# Nanobody mutations against a DUF669 domain-containing protein

The target was a DUF669 domain-containing protein from Prosthecobacter debontii.

Target sequence: MPITFAAQEPRDTTPILLDPGEYDFEIVDAHEGRTDRDSLKLKAGTPKLDLKLRIAGQIYIYDHLFFAQTTYWKIDHLLKSIGKHPGDGEVIELDAFDLIGKRGLARIKVGKSTSTGQPRNEVDAYLWLQGE

Starting nanobody, numbered sequentially along the chain: DVQLVESGGGLVQPGGSLRLSCAASGDISGIIATGWYRQAPGKQRELVATIFSAGFKFYADSVKGRFTISRDNAKNTVYLQMNSLRPEDTAVYYCNANQERGGPDYTEYWGQGTLVTVSS

Here is the predicted structure of the unmutated complex.
């Protein structure tokens, strides 16, 4: 029996939990910012890119990408995912505003909210088609 | 190994301009980001600007509109054009590159640093 999805806008208040897998995403909001406090992994003031993603047209999730050595790979993979390949039809100068509306492919997993302990979807990896 | 060679630092008056260059050589395949960090006396090193291989450019808020990062792929050189310089831009500027080794393990390279002094 097919699952029928109602034609209504996704909401941020009650997330549907997707099974782990690969899904299309759209960046619906993007902001540059800085971390507010020191942590074991990041100094306060570390630049970051905060994304709001619509996954499979169904749910919103957030992802936070930090401009630090251990996380540059994830930024690189995001950019490849939305651009298909370096240089393919993209603007030479991109900033956070240029990301809004871009679409790509992501592997989504089930993680755990640090604030509530409840299951939530998280981005495991950004993916792109390379023709193998 | 990747070698990063910086040039272009110096003393300049407020409102002036400098252009920093970072030439990369060696095994440069797999570099995904090249950029500039700076460290003022008594402060932590901070990211100023970076350019990703995919063309994304990031600028710290304090330099947006004044600094421009660019790349000349034929020369394997990244530039930082610094305009409208202010005394608070005084720092040692370091070129930094991140090279992918497959997965989350990256090799980070640093240049020697070049001093930029903005003073009357």
């Amino acid at each position: 029996m097919p699952i029928t999805f109602a034609a209504q806008e996704p909401r941020d208040t009650t997330p549907i939990l997707l099974d782990p897998g690969e899904y299309d995403f759209e960046i619906v909001d993007a902001h540059e910012g800085r971390t507010d406090r020191d942590s074991l992994k990041l100094k306060a003031g570390t630049p970051k890119l905060d994304l709001k993603l619509r996954i499979a047209g169904q749910i919103y999730i957030y992802d936070h990408l930090f401009f630090a050595q251990t996380t540059y790979w994830k930024i690189d993979h995001l950019l490849k995912s939305i651009g298909k390949h370096p240089g393919d039809g993209e603007v030479i100068e991109l900033d956070a505003f240029d990301l809004i509306g871009k679409r790509g492919l992501a592997r989504i997993k089930v993680g755990k909210s640090t604030s509530t302990g409840q299951p939530r979807n998280e981005v495991d990896a950004y993916l792109w088609l390379q023709g193998e | 190994d990747v070698q990063l060679v910086e040039s272009g630092g110096g003393l300049v008056q407020p409102g002036g301009s400098l252009r920093l260059s970072c030439a990369a050589s060696g095994d440069i395949s797999g570099i995904i980001a090249t950029g500039w960090y700076r460290q003022a006396p008594g402060k932590q090193r901070e990211l100023v600007a970076t350019i990703f291989s995919a063309g994304f450019k990031f600028y710290a808020d304090s330099v947006k509109g004044r600094f421009t990062i660019s790349r000349d792929n034929a020369k394997n050189t990244v530039y930082l054009q610094m305009n409208s310089l202010r005394p608070e831009d005084t720092a040692v500027y370091y070129c930094n590159a991140n090279q992918e080794r497959g997965g989350p393990d990256y090799t980070e390279y640093w240049g020697q640093g070049t001093l930029v002094t903005v003073s009357s």

All structures were computed, and every verdict on binding is a prediction from a modeled interface rather than a measurement.

## CDR2 and its neighbors

The first design changed the binder's Ser53 to Thr and Gly55 to Val, and the predicted result was a setback. The original CDR2 residues only grazed the target, Ser53 near Asp76 and Pro86, and Gly55 near Ile92 and Leu94. The variant could not be placed reliably, perhaps because two beta-branched side chains strained the turn.

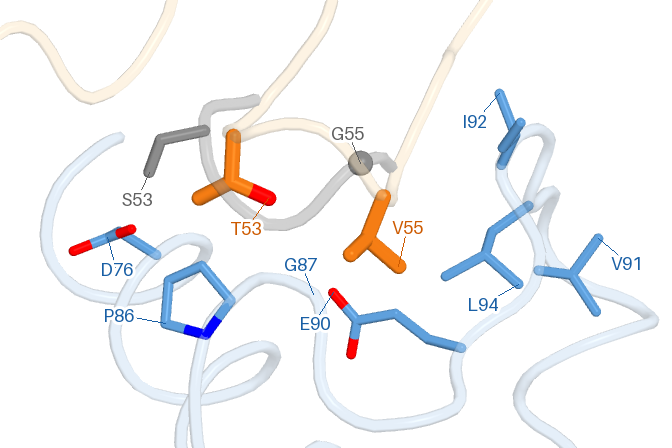
Binder Ser53 to Thr and Gly55 to Val, overlaid on the earlier pose near target Asp76, Pro86 and Leu94, with old side chains gray, new ones orange and target residues blue. Only one of the repeated predictions is pictured each time, with dashes for its possible hydrogen bonds; the discussion ignores those that don't recur across predictions.

Next came Phe56 to Leu with Tyr59 to Asp, both in CDR2. The predicted effect on binding was favorable, and this became the incumbent. Leu56 kept the phenylalanine's contacts with target Leu79, Leu94 and Asp95 but gave up Phe67 and Leu99, while position 59 only brushed target Glu32 either way. Elsewhere, binder Ile51 reached target Glu93, and binder Asp61 formed a salt bridge with target Arg34. These may have helped, though neither mutation could be credited alone.

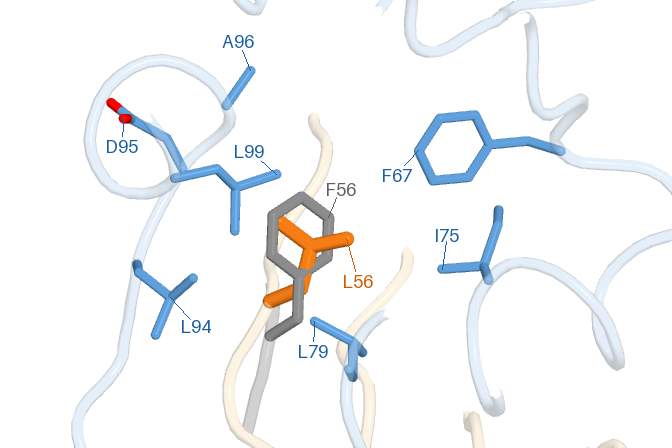
Binder Phe56 to Leu beside target Phe67, Leu79, Leu94 and Leu99.

With Ile32 to Phe and Gly55 to Ser, affinity probably sank far below the incumbent's. Ile32, in CDR1, had rested against target Asp76, and Gly55 had made a backbone hydrogen bond to target Leu94. No dependable pose emerged. Glycine allows backbone angles that other residues resist, which could explain both Gly55 results, although the larger ring at 32 may also have crowded the target.

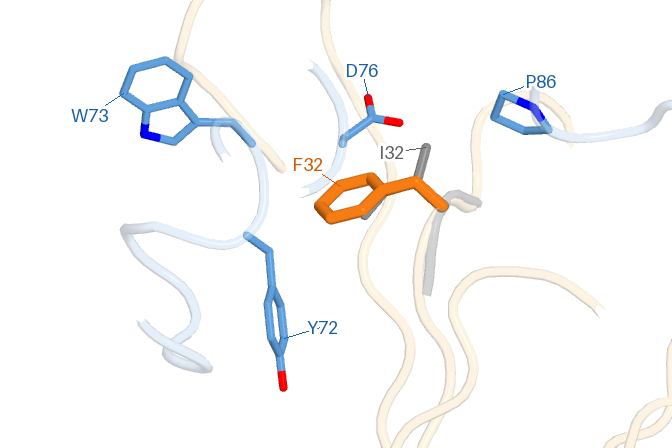
Binder Ile32 to Phe, overlaid on the earlier pose near target Tyr72, Trp73 and Asp76.

## CDR2 together with CDR3

Phe58 to Ser with Pro104 to Tyr was a large predicted loss for binding. The ring of Phe58, in CDR2, had covered target Glu32, Pro47 and Phe67, whereas Pro104, in CDR3, had no lasting contact. The model found no convincing arrangement for the variant, plausibly because a small polar serine could not cover that patch.

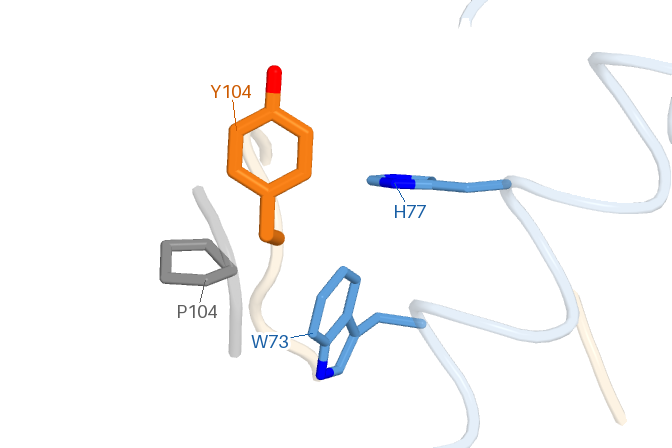
Binder Pro104 to Tyr, overlaid on the earlier pose near target Trp73 and His77.

Versus the incumbent, the design with Ala54 to Phe and Tyr106 to Phe was probably a much weaker binder. Ala54 had sat against target Leu79 and Lys84, while Tyr106 had leaned on target Trp73 and hydrogen-bonded to Asp76. The new pose was uncertain. A ring may not have fitted in place of the methyl at 54, and Phe106 lacked the tyrosine's hydroxyl.

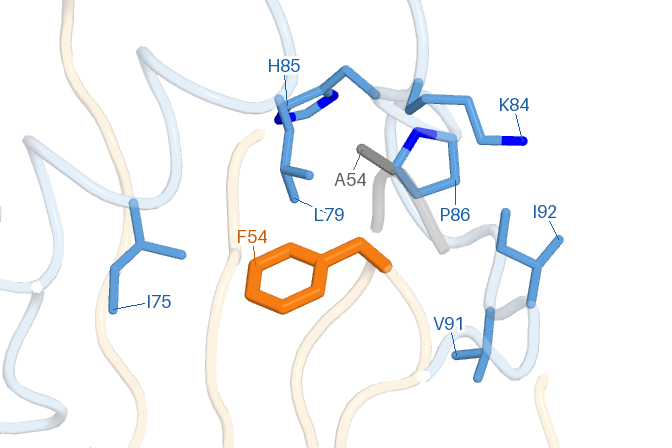
Binder Ala54 to Phe near target Leu79, Lys84 and Pro86.

For Leu56 to Thr with Tyr106 to His, the prediction was a major setback. Leu56 had been nestled against target Leu79, Leu94 and Asp95, and Tyr106 against Trp73 and Asp76. Neither replacement could be located with confidence. Threonine is shorter and more polar than leucine, so it likely suited the target's leucines poorly, though the histidine may have shared the blame.

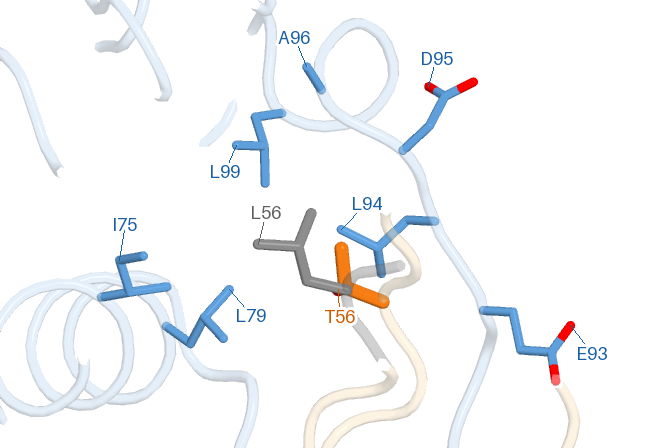
Binder Leu56 to Thr, overlaid on the earlier pose near target Leu79, Leu94 and Asp95.

## CDR3 near target Gln69

Pro104 to Gly and Glu108 to Asp together had a strongly favorable predicted effect, and both joined the incumbent. Locally, little changed: position 104 still had no stable partner, and the shorter Asp108 still touched target Gln69. In CDR1, however, Ile32 gained target Tyr72 and Trp73, and Ala33 gained Tyr72. Binder Glu100 lost its salt bridge to target Lys80, and Tyr106 its hydrogen bond to Asp76. A more flexible or less bulky CDR3 may have let CDR1 settle onto the target's aromatic helix face.

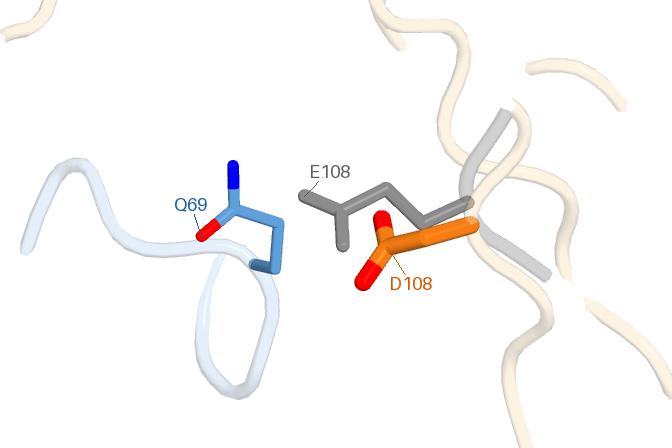
Binder Glu108 to Asp beside target Gln69.

## Around target Phe67, Tyr72 and Leu79

After Phe58 to Leu and Asp105 to Glu, affinity probably fell below the incumbent's. Leu58 held target Phe67 but no longer reached Glu32 or Pro47, and position 105 stayed free of steady contacts. Despite new contacts elsewhere, binder Tyr37 lost its hydrogen bond to target Tyr72, and Phe52 lost target Leu79. Leucine seemed to be only a partial substitute for a broad, flat ring.

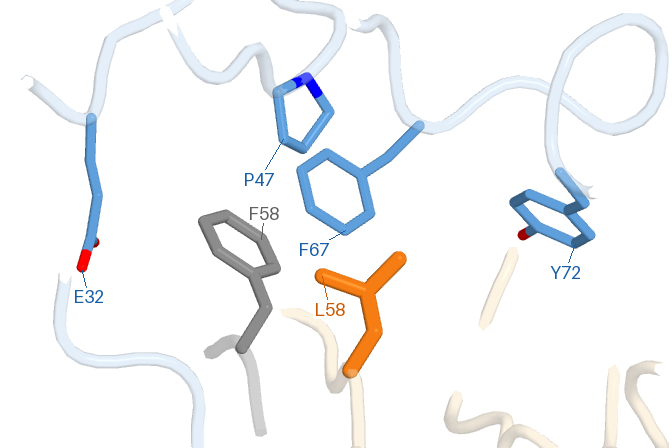
Binder Phe58 to Leu near target Glu32, Pro47 and Phe67.

Phe52 to Tyr with Asn98 to Met was predicted to be a heavy loss. Phe52 had filled a hydrophobic site formed by target Phe67, Tyr72, Ile75 and Leu79. Asn98, in CDR3, had touched target Tyr72 and hydrogen-bonded to the Gln69 backbone. No trustworthy complex resulted. Burying a hydroxyl at 52 or removing the amide at 98 could each have been costly.

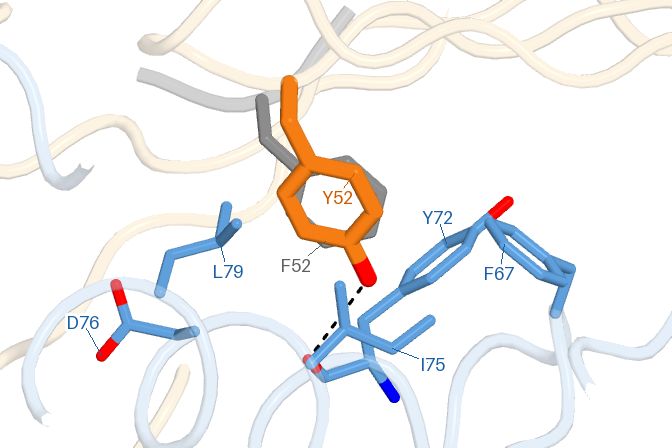
Binder Phe52 to Tyr among target Phe67, Tyr72, Ile75 and Leu79.

Restoring two starting residues, Leu56 to Phe and Asp108 to Glu, probably made a far weaker binder than the incumbent. Phe56 added target Leu99 to the leucine's contacts, and Glu108 still met target Gln69. The salt bridge from Glu100 to target Lys80 returned, but binder Tyr37 and Asn98 both lost hydrogen bonds to Gln69. Since Asp59 and Gly104 remained, at least one of the two shorter side chains evidently mattered, perhaps by allowing a closer fit.

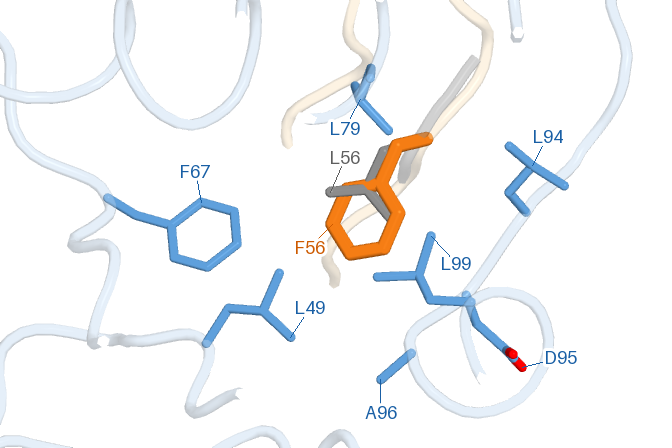
Binder Leu56 to Phe near target Phe67, Leu79, Leu94 and Leu99.

## CDR2 along target Glu93 and Leu94, and its surroundings

Ile51 to Leu with Phe58 to Tyr came out as a neutral change in the prediction, so the incumbent stayed. Leu51 still touched target Glu93, and Tyr58 kept target Glu32, Pro47 and Phe67, suggesting that a ring was what this patch needed. Binder Lys57 lost its salt bridge to Glu93 without an evident net cost.

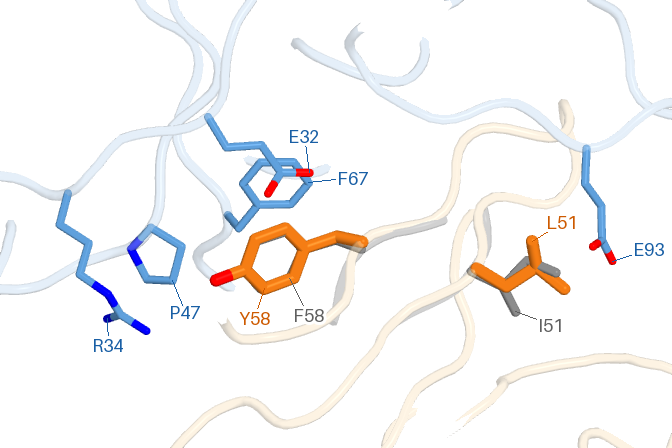
Binder Ile51 to Leu and Phe58 to Tyr near target Glu93, Glu32, Pro47 and Phe67.

The predicted effect of Phe52 to Glu with Gly55 to Arg was severely detrimental, and the pose was unresolved. Glutamate would have put a charge where Phe52 met the target's hydrophobic site, while arginine replaced the glycine bonded to the target's Leu94 backbone. Either might have been enough.

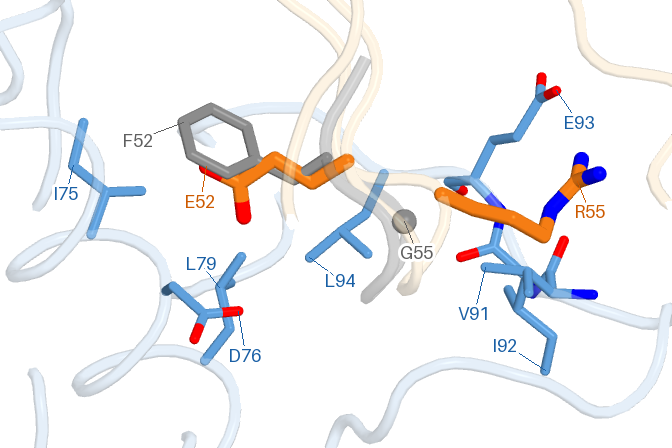
Binder Phe52 to Glu and Gly55 to Arg, overlaid on the earlier pose near target Ile75, Leu79 and Leu94.

With Ala54 to Lys and Tyr106 to Phe, affinity probably dropped far below the incumbent's. The variant had no reliable placement. Tyr106 no longer had a steady contact to lose, which cast suspicion on the long, positive lysine, introduced where alanine had fitted against target Leu79 and Lys84. Still, Phe106 accompanied both Ala54 mutations and could not be ruled out.

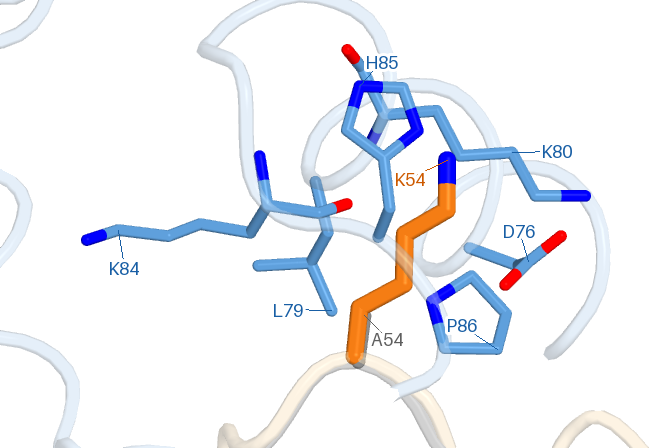
Binder Ala54 to Lys, overlaid on the earlier pose near target Leu79, Lys80 and Lys84.

Phe58 to Asn with Asp108 to Glu was a large computed loss for binding, without a credible pose. Asparagine, like serine, offered little nonpolar surface for target Pro47 and Phe67, which Phe58 had covered. The longer acid at 108, where aspartate had touched target Gln69, may also have contributed.

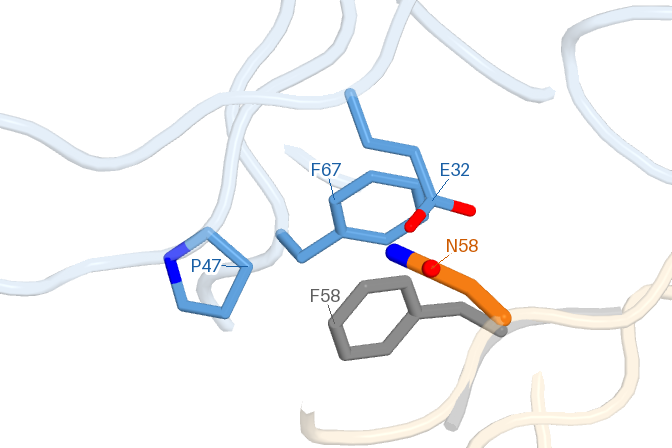
Binder Phe58 to Asn, overlaid on the earlier pose near target Glu32, Pro47 and Phe67.

Against the incumbent, the design with Ser53 to Leu and Asn96 to Tyr was probably much the weaker binder. Leu53 touched target Pro86 as serine had, and Tyr96 pressed on target Gln69 and Tyr72, which asparagine had only skimmed. Glu100 regained its salt bridge to target Lys80, but Ile32 lost target Tyr72 and Trp73, and Tyr37 lost its bond to Gln69. The added bulk may have displaced more useful contacts.

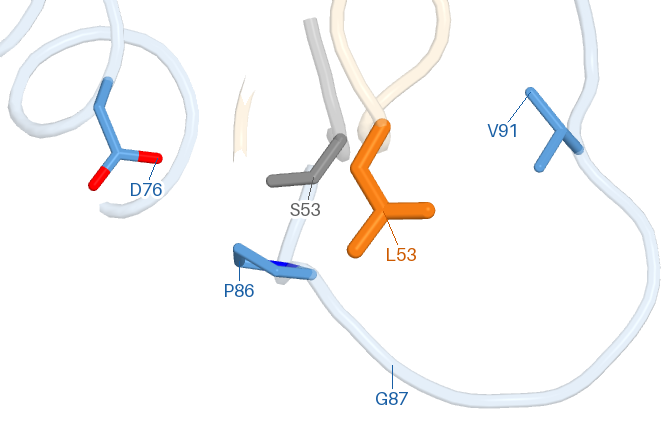
Binder Ser53 to Leu near target Asp76, Pro86 and Val91.

## What the target wants from a binder

The best design carried Phe56 to Leu, Tyr59 to Asp, Pro104 to Gly and Glu108 to Asp. It had a confidently modeled interface and was predicted to bind far better than the start.

Final sequence: DVQLVESGGGLVQPGGSLRLSCAASGDISGIIATGWYRQAPGKQRELVATIFSAGLKFDADSVKGRFTISRDNAKNTVYLQMNSLRPEDTAVYYCNANQERGGGDYTDYWGQGTLVTVSS

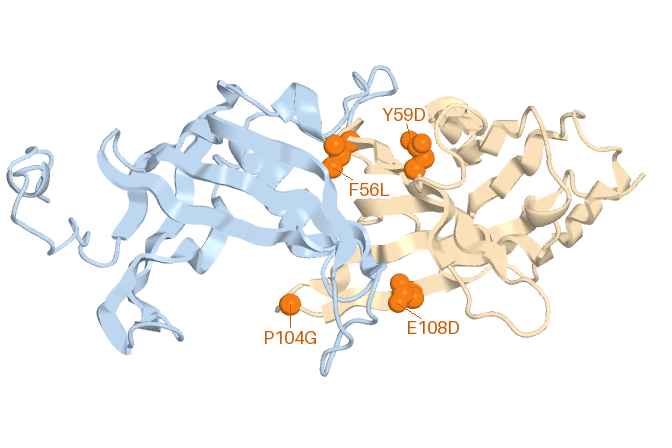
The final complex, with the target pale blue, the binder pale orange and side chains that differ from the start as orange spheres.

Because mutations came in pairs, preferences at single positions remain inferences. The predictions favored a hydrophobic CDR2 core: Phe52 against target Phe67, Tyr72, Ile75 and Leu79, Leu56 against target Leu79 and Leu94, and Phe or Tyr at 58 over target Pro47 and Phe67. They also favored a compact Ser53, Ala54 and Gly55 turn, with the backbones of Gly55 and Lys57 bonded to target Leu94.

Across the rest of the interface, they favored binder Ile32 and Ala33 on target Tyr72, hydrogen bonds from binder Tyr37 and Asn98 to target Gln69, and Gly104 with Asp108 in CDR3. They argued against polar replacements at 52 and 56, non-aromatic residues at 58, and extra bulk at 53 to 55 or 96. Salt bridges were a poor guide, since the one between binder Glu100 and target Lys80 returned in designs predicted to bind much more weakly.